How does a binder grip a helical surface where greasy and charged side chains sit side by side? This site, on a helicase-associated domain-containing protein from Bacteroidales, mixes methionine, valine and proline with glutamate and arginine. Covering the nonpolar groups is usually favorable, but stripping water from a neighboring charge is costly unless the binder offers a polar partner in return.

Target sequence: MTQDEKWMLKYNEVVVFIETNHRNPSRHRLEEHDMLNWVKANRKVMNAGKMRPERVEAFGRLMALMEEYKRKNQYE

Starting nanobody (VHH): QLQLVESGGGLVQAGGSLRLSCTASGSTNVMGWFRQGPGKEREFVAVIITSTGKTYYVDSVKGRFTISRDNAKNTLYLQMNSLKSEDTAVYYCAAARPSFRGGFYWGKGTRVTVSS

In silico complex, binder last:
């Protein structure tokens, strides 16, 4: 499996989690920490200017989805 | 098909300011700016989430560049202040459609040259 395929699998895992559970991964649930850590690591890569444009597009869509489901003020 | 038209590039002295514009022909989910300097790969500069207005920047431009969007005009802006010679690049507008998976649509680019 290529590194691009591995990245996309993790990206899809996080997206599917949010869409299935109608919430973002929680800091209070150990099994969800890997997803949060992955998001944090990718934000650092993007902030450092090291993220390839196609990944910025995908990660941007994920950030938009996560904003939609913000825990405190975005429950409908 | 999404079309993006940039403008506002030019020659400016270090310490100066420029404002880039990009008009999109349709709805977007994420919009942003990238740049490609001489002999370098295209790199991320800033993005804005269209629905919320949330913004993200590469560290090297934080505090100097401001990304914004005029929803009524479907126009993306990049206000570039305190320009440095390292900011010299072709700047590209990028946008993603809301309902589709796929890469960014790209503008043709607008050239920014910062002289010392």
């Amino acid at each position: 499996m290529t590194q691009d395929e591995k990245w996309m699998l993790k990206y899809n895992e996080v997206v599917v989690f949010i869409e299935t559970n109608h919430r973002n991964p929680s800091r209070h649930r150990l099994e969800e920490h890997d997803m949060l850590n992955w998001v944090k690591a990718n934000r650092k890569v993007m902030n450092a200017g090291k993220m390839r444009p196609e990944r910025v597009e995908a990660f941007g869509r994920l950030m938009a989805l996560m904003e939609e489901y913000k825990r405190k003020n975005q429950y409908e | 098909q999404l079309q993006l038209v940039e403008s506002g590039g030019g020659l400016v002295q270090a310490g100066g300011s420029l404002r880039l514009s990009c008009t999109a022909s349709g709805s977007t989910n994420v919009m942003g700016w990238f740049r490609q300097g001489p002999g370098k790969e295209r790199e991320f500069v800033a993005v804005i989430i269209t629905s919320t207005g949330k913004t993200y920047y590469v560290d090297s431009v934080k505090g100097r560049f401001t990304i914004s969007r005029d929803n009524a005009k479907n126009t993306l802006y990049l206000q570039m202040n305190s320009l440095k010679s390292e900011d010299t690049a072709v700047y590209y507008c990028a946008a993603a459609r809301p309902s589709f998976r796929g890469g960014f649509y790209w503008g043709k680019g607008t050239r920014v040259t910062v002289s010392s």

Every structure and outcome here is computed rather than measured, with binding judged from predicted complexes. Numbering runs sequentially along each chain, not by an antibody scheme.

At the start, the binder's F34, F44, F104 and W106 cover the target's M46, P53, V56 and E57. Binder V30 rests against target G60, I49 against A64, and K54 forms a salt bridge with E67. Each trial alters the baseline, meaning the best design so far, and every change is in the binder.

Trial 1 makes A96S+R101Y in CDR3, the third binding loop, and the variant's affinity is estimated to be close to the baseline's. Serine leans on target E57 as alanine did. Arginine had no stable partner, and tyrosine only grazes target R61. Binder K54 also loses its proximity to the similarly charged target K70, without evident benefit. Neither change is kept.

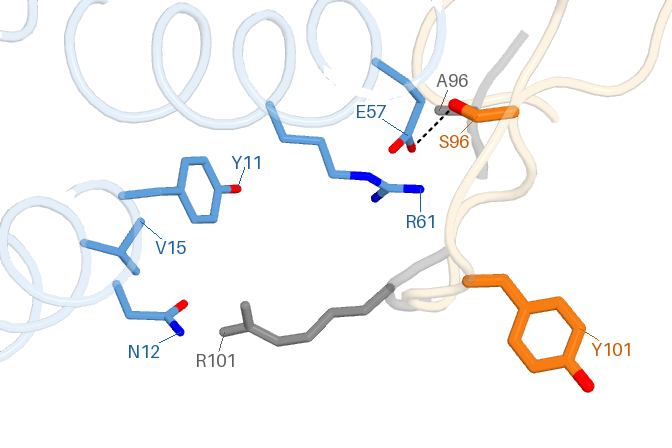
A96S+R101Y near target E57 and R61, with old side chains gray, new ones orange and target residues blue. The close-ups each come from a single predicted structure, whose polar contacts are dashed; some don't hold up in repeat predictions, and the text doesn't count them.

Trial 2 is R97S, also in CDR3, and the predicted verdict is improved binding. Both residues hydrogen-bond to target R61 through their backbone, so that link needs no long side chain. Binder R101 now settles against R61 despite their shared charge. Removing bulk and a positive charge at 97 may help the loop fit around this target arginine. R97S joins the baseline.

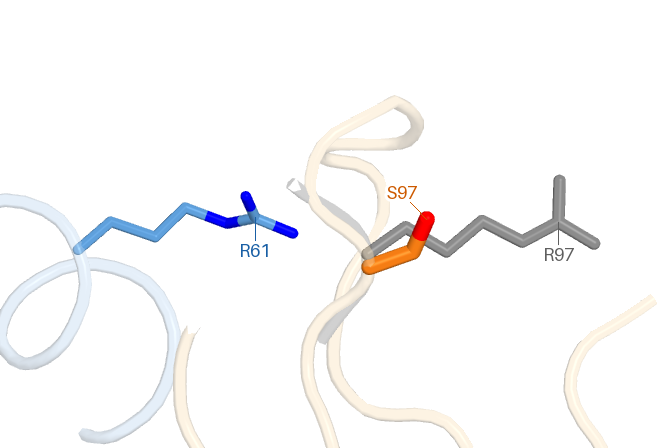
R97S beside target R61.

In trial 3, the model suggests that R101H leaves affinity about where it was. Histidine stays against target R61 and replaces a close pairing of positive charges with a hydrogen bond. That sounds like a good trade, and the contacts don't explain why it earns nothing. R101 stays.

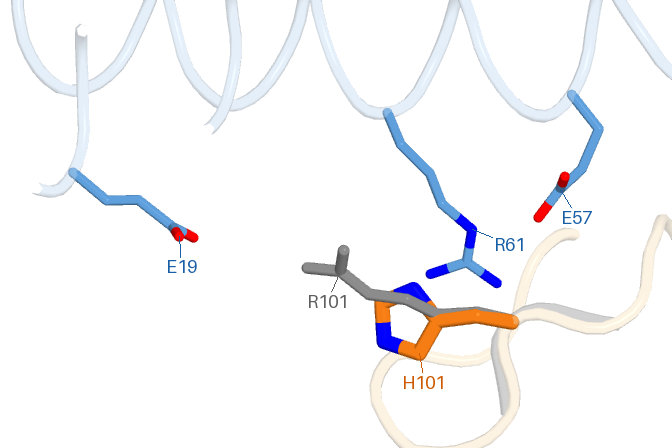
R101H with target E19, E57 and R61.

Trial 4 puts V30H into CDR1, a change predicted to be severely detrimental to binding. Valine lay against target G60, whereas the histidine variant has no reliable placement on the target. Glycine lets a partner come very close to the helix backbone, and a larger, more polar ring probably cannot fit there. V30 is retained.

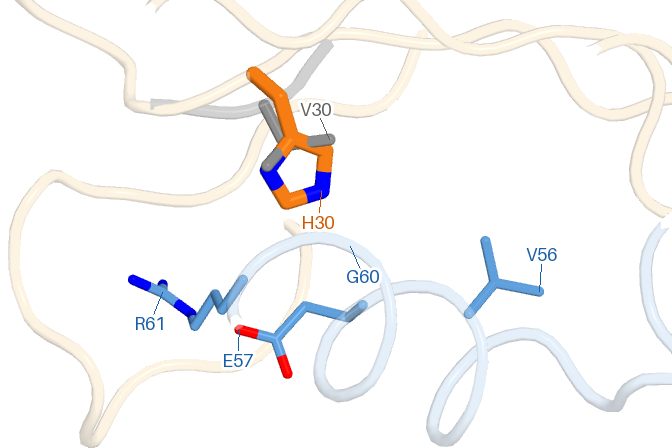
V30H laid onto the earlier design's pose, with target V56, E57, G60 and R61.

With R101L+G103Y in trial 5, predicted binding weakens sharply. In the baseline, R101 contacts target R61 and G103 skims target E57; the variant's pose is too uncertain to read. Replacing glycine could crowd the interface or restrict the turn of CDR3, but its effect cannot be separated from the leucine's. Both changes are dropped.

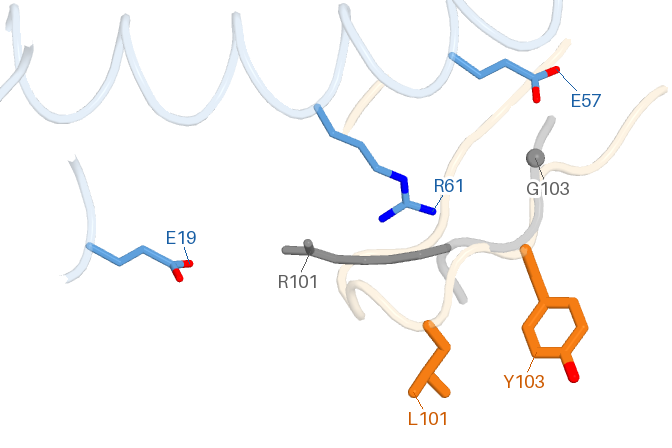
R101L+G103Y with target E19, E57 and R61.

Trial 6 is A96W, and its computed affinity is badly compromised. Alanine makes only glancing contact with target E57 and R61 in this baseline, and tryptophan yields no trustworthy complex. Since serine was tolerated here alongside R101Y, size is the likely problem: a lightly touching residue may still have little room to grow. A96 remains.

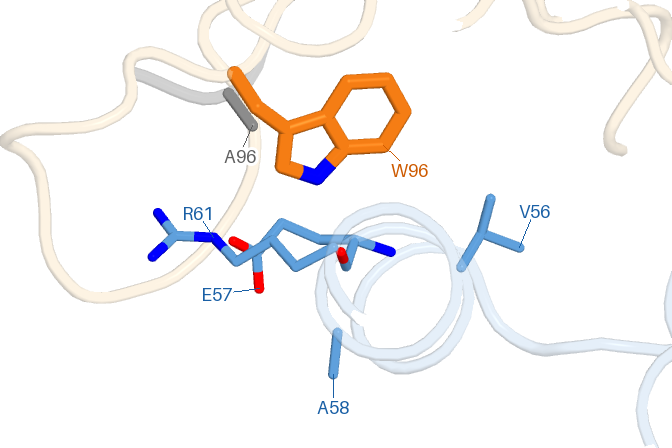
A96W with target V56, E57, A58 and R61.

Trial 7 tests V30S, whose affinity is estimated to be lower than the baseline's. Serine leaves target G60 to hydrogen-bond with E57, and the pose shifts. Binder N29 and F44 gain hydrogen bonds to target E57 and G49, respectively, but I49 loses target A64, and the backbones of S97 and F100 release target R61. The new bonds apparently do not repay those losses. Valine, which seems to suit this spot in both size and polarity, stays.

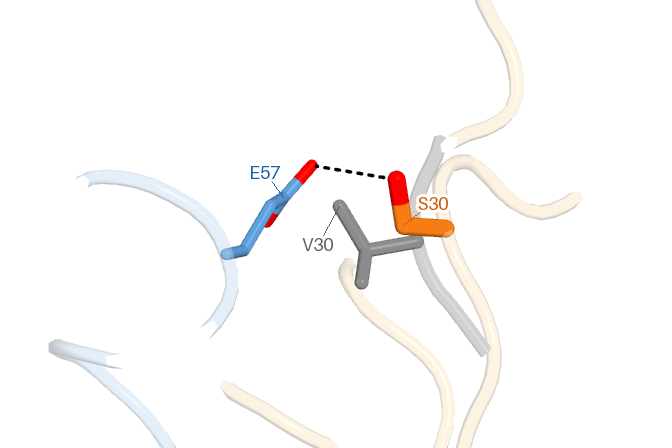
V30S beside target E57, with the old binder laid onto the new pose.

Trial 8 combines CDR2 and CDR3 changes in K54S+F100Y, and the computed verdict is stronger binding. Lysine, by now only brushing target E67, gives way to a serine that hydrogen-bonds to it, and binder T52 and Y56 gain bonds to the same glutamate. Position 100 keeps its backbone bond to target R61, while R101 stops resting against that residue. A cluster of hydroxyls around a carboxylate is a plausible source of the gain, though neither change is tested alone. Both enter the baseline.

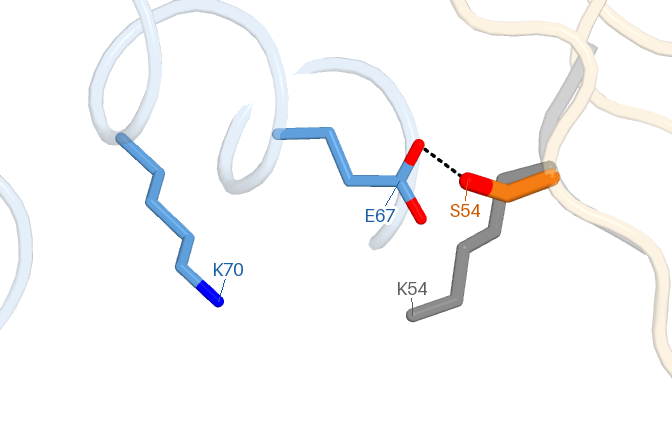
K54S with target E67 and K70.

For trial 9, the model suggests that F104M leaves affinity far lower than before. This phenylalanine near the end of CDR3 spans target V56 and E57, and with methionine no dependable binding arrangement emerges. Methionine is also hydrophobic, so the ring's flat, rigid shape probably matters as well as its greasiness. F104 is kept.

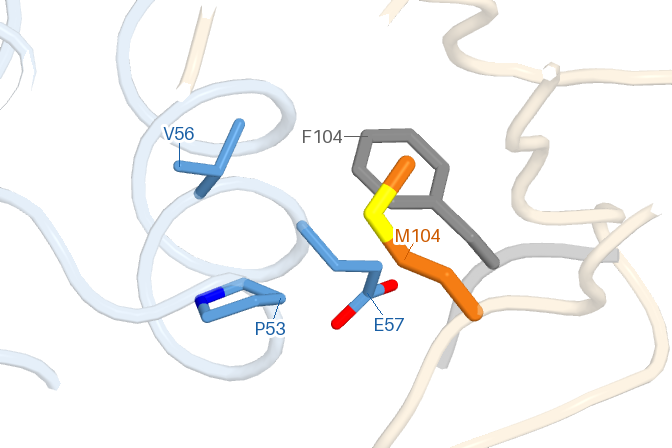
F104M with target P53, V56 and E57.

Trial 10 introduces S51W in CDR2, which is expected to be highly detrimental to binding. Neither serine nor tryptophan holds a lasting contact with the target, so the contacts don't explain the result. The large ring might disturb the loop that faces target E67. The baseline keeps S51.

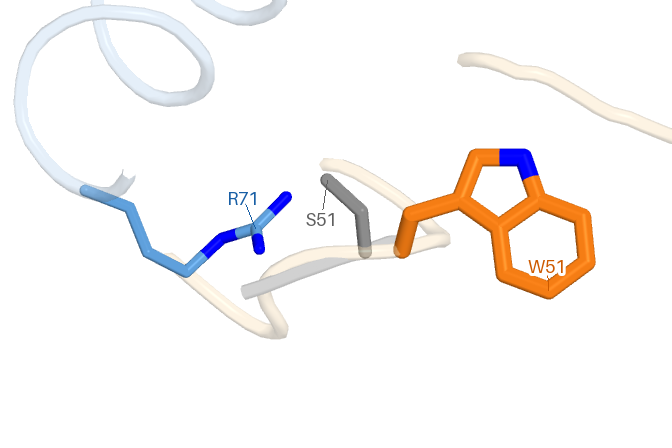
S51W near target R71.

With T52S+R101P in trial 11, modelled binding weakens. Serine preserves the hydrogen bond to target E67 but loses threonine's snug contact with it. Proline removes the positive charge near target R61 and touches that residue only lightly, while binder I49 loses contact with target M63. This pair alone cannot show which change is responsible, and it is set aside.

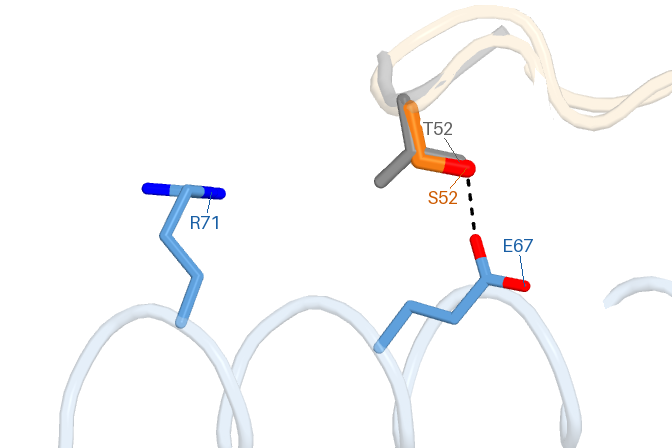
T52S, one change of the pair, with target E67 and R71.

Trial 12 isolates T52S, and predicted affinity is essentially unaltered. The hydrogen bond to target E67 again survives without the close fit, and binder Y56 loses contact with target R43. The hydroxyl seems to be the useful part of threonine here, with its methyl group dispensable. Lacking a gain, the baseline retains T52.

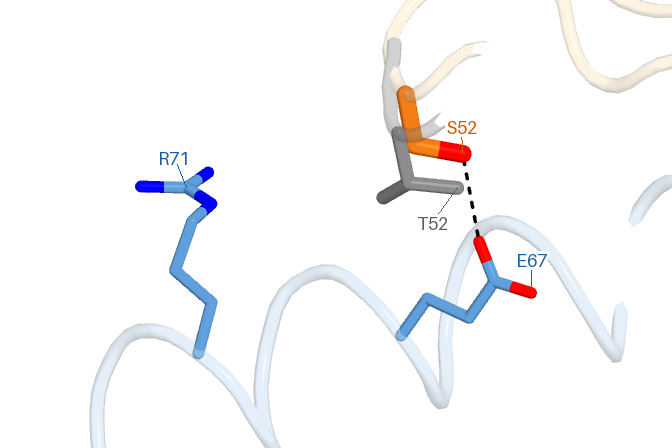
T52S alone, with target E67 and R71.

Trial 13 takes R101P alone, and its affinity is estimated to be far below the baseline's. Proline again trades the like-charge pairing for a faint touch on target R61, and binder I49 again loses target M63. Histidine was tolerated, so proline's constraint on the backbone is a likelier cause than the loss of arginine. The contacts don't explain why the pair with T52S fares less badly. R101 stays.

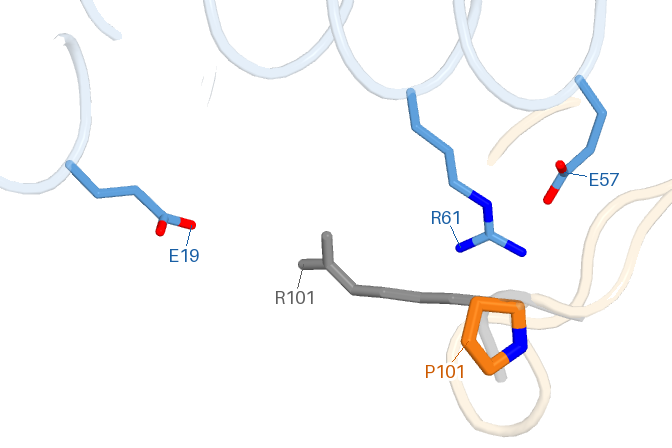
R101P with target E19, E57 and R61.

Trial 14 is Y100E, and the modelled verdict is worsened binding. The backbone hydrogen bond to target R61 persists, but glutamate gains no salt bridge, and binder Y56 loses target R43. That loss also accompanied the neutral T52S, so it is a poor explanation. The loop may simply prefer an aromatic residue to an unpaired charge. Y100 remains.

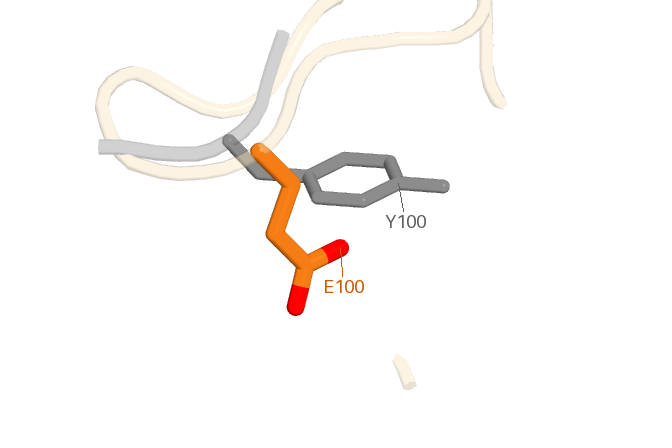
Y100E, with no target residue close enough to be drawn.

In trial 15, the model suggests that N29I in CDR1 leaves affinity higher than before. Asparagine only brushed target R61, while isoleucine lightly touches both R61 and A64. A nonpolar side chain may better suit alanine's methyl group and the hydrocarbon stem of arginine, although such faint contacts make that reading tentative. N29I is carried forward.

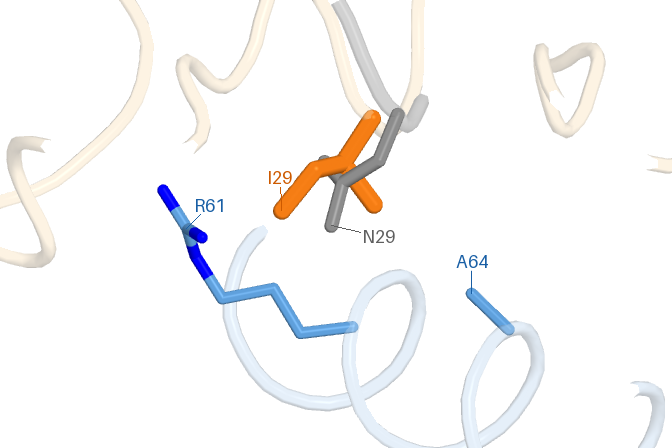
N29I with target R61 and A64.

Trial 16 makes V47A+P98G, a combination predicted to be very damaging to binding. V47, just before CDR2, grazed target V56, and P98 in CDR3 grazed target R61. Neither replacement keeps a consistent contact. Such small losses suggest an indirect effect, perhaps a gap beside the interface or a floppier loop, but the two changes are not separated. Neither is kept.

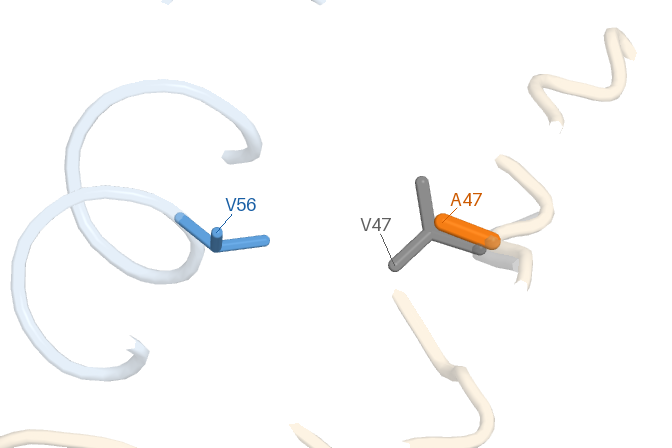
V47A beside target V56.

With F104R in trial 17, computed binding weakens drastically. Arginine could in principle pair with target E57, but the ring's contacts with V56 and E57 give way to a complex that cannot be placed with confidence. A flexible, charged chain is probably a poor cover for the target's valine. F104 stays.

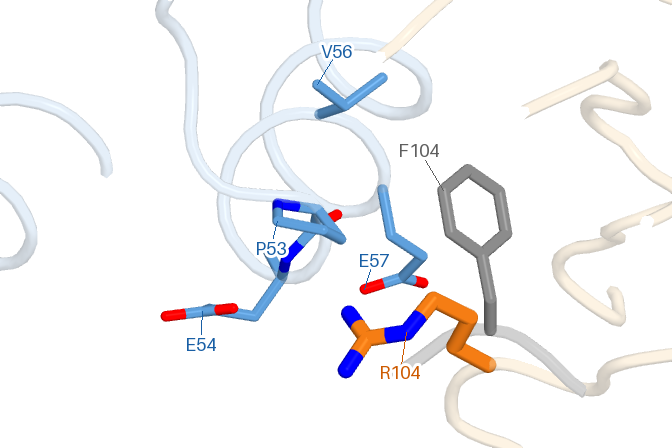
F104R with target P53, E54, V56 and E57.

Trial 18 is T52N, and its expected affinity is compromised. Asparagine hydrogen-bonds to target E67 as threonine did and also presses against it, but binder S54 loses its own bond to that glutamate. Given that serine was tolerated at 52, the longer amide may be interfering with its neighbor. T52 is retained.

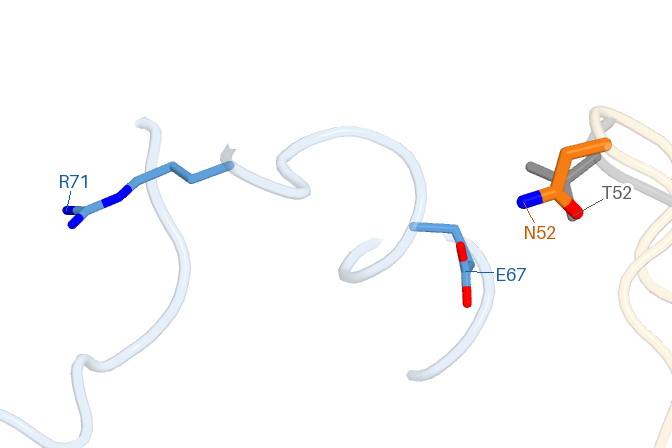
T52N with target E67 and R71.

Trial 19 tests F104N, whose affinity is estimated to be much lower than the baseline's. The small polar amide replaces the ring lying across target V56 and E57, and no credible pose results. Nonpolar, charged and polar substitutes all fare alike here, which points to a need for phenylalanine's broad aromatic face. The baseline is unchanged.

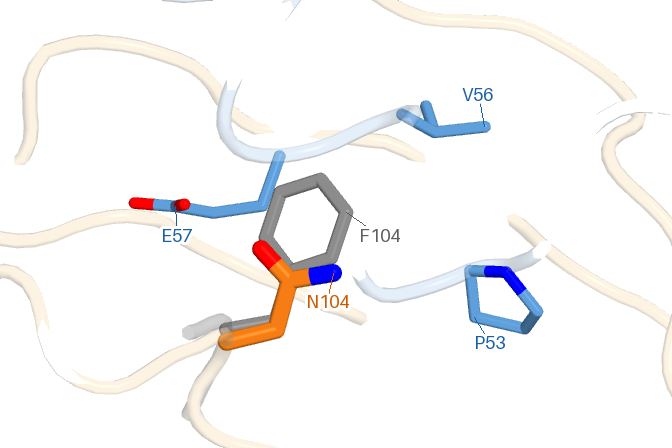
F104N with target P53, V56 and E57.

The best design of the series carries N29I+K54S+R97S+F100Y. Its predicted binding is far better than the starting design's, and its interface is modelled with confidence.

Final sequence: QLQLVESGGGLVQAGGSLRLSCTASGSTIVMGWFRQGPGKEREFVAVIITSTGSTYYVDSVKGRFTISRDNAKNTLYLQMNSLKSEDTAVYYCAAASPSYRGGFYWGKGTRVTVSS

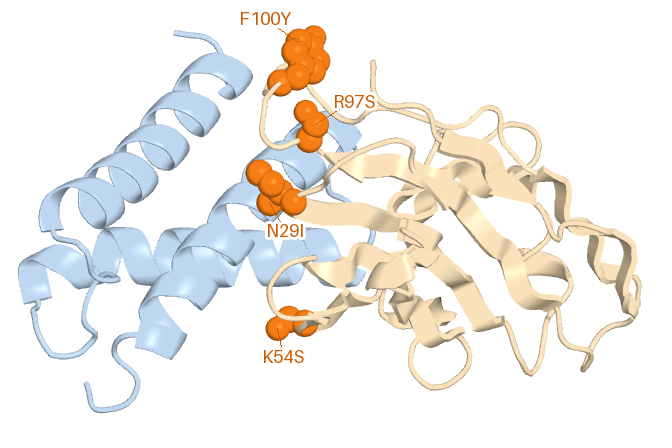
The whole final complex, with the target pale blue, the binder pale orange and the side chains that differ from the start as orange spheres.

The predictions favor an aromatic cover over the target's M46, P53 and V56, supplied by binder F34, F44, F104 and W106. Of these, only F104 is varied, and it accepts none of the substitutes tried. Along the target helix from G60 to A64, they favor branched nonpolar side chains, the binder's I29, V30 and I49, with a small residue at 96.

The target's charges appear best met by neutral hydrogen-bond partners. Target E67 takes hydroxyls from binder T52, S54 and Y56, while target R61 bonds to the binder's backbone at 97 and 100, where serine and an aromatic residue are favored, respectively. Binder D59 adds a backbone link to target N47.

On the binder side, the predictions argue against extra bulk at 30, 51 or 96, serine at 30, asparagine at 52, glutamate at 100 and proline at 101, as well as the pairs V47A+P98G and R101L+G103Y. They favor preserving the close nonpolar fit and the shape of the loops, and adding hydrogen bonds only where these leave that fit intact.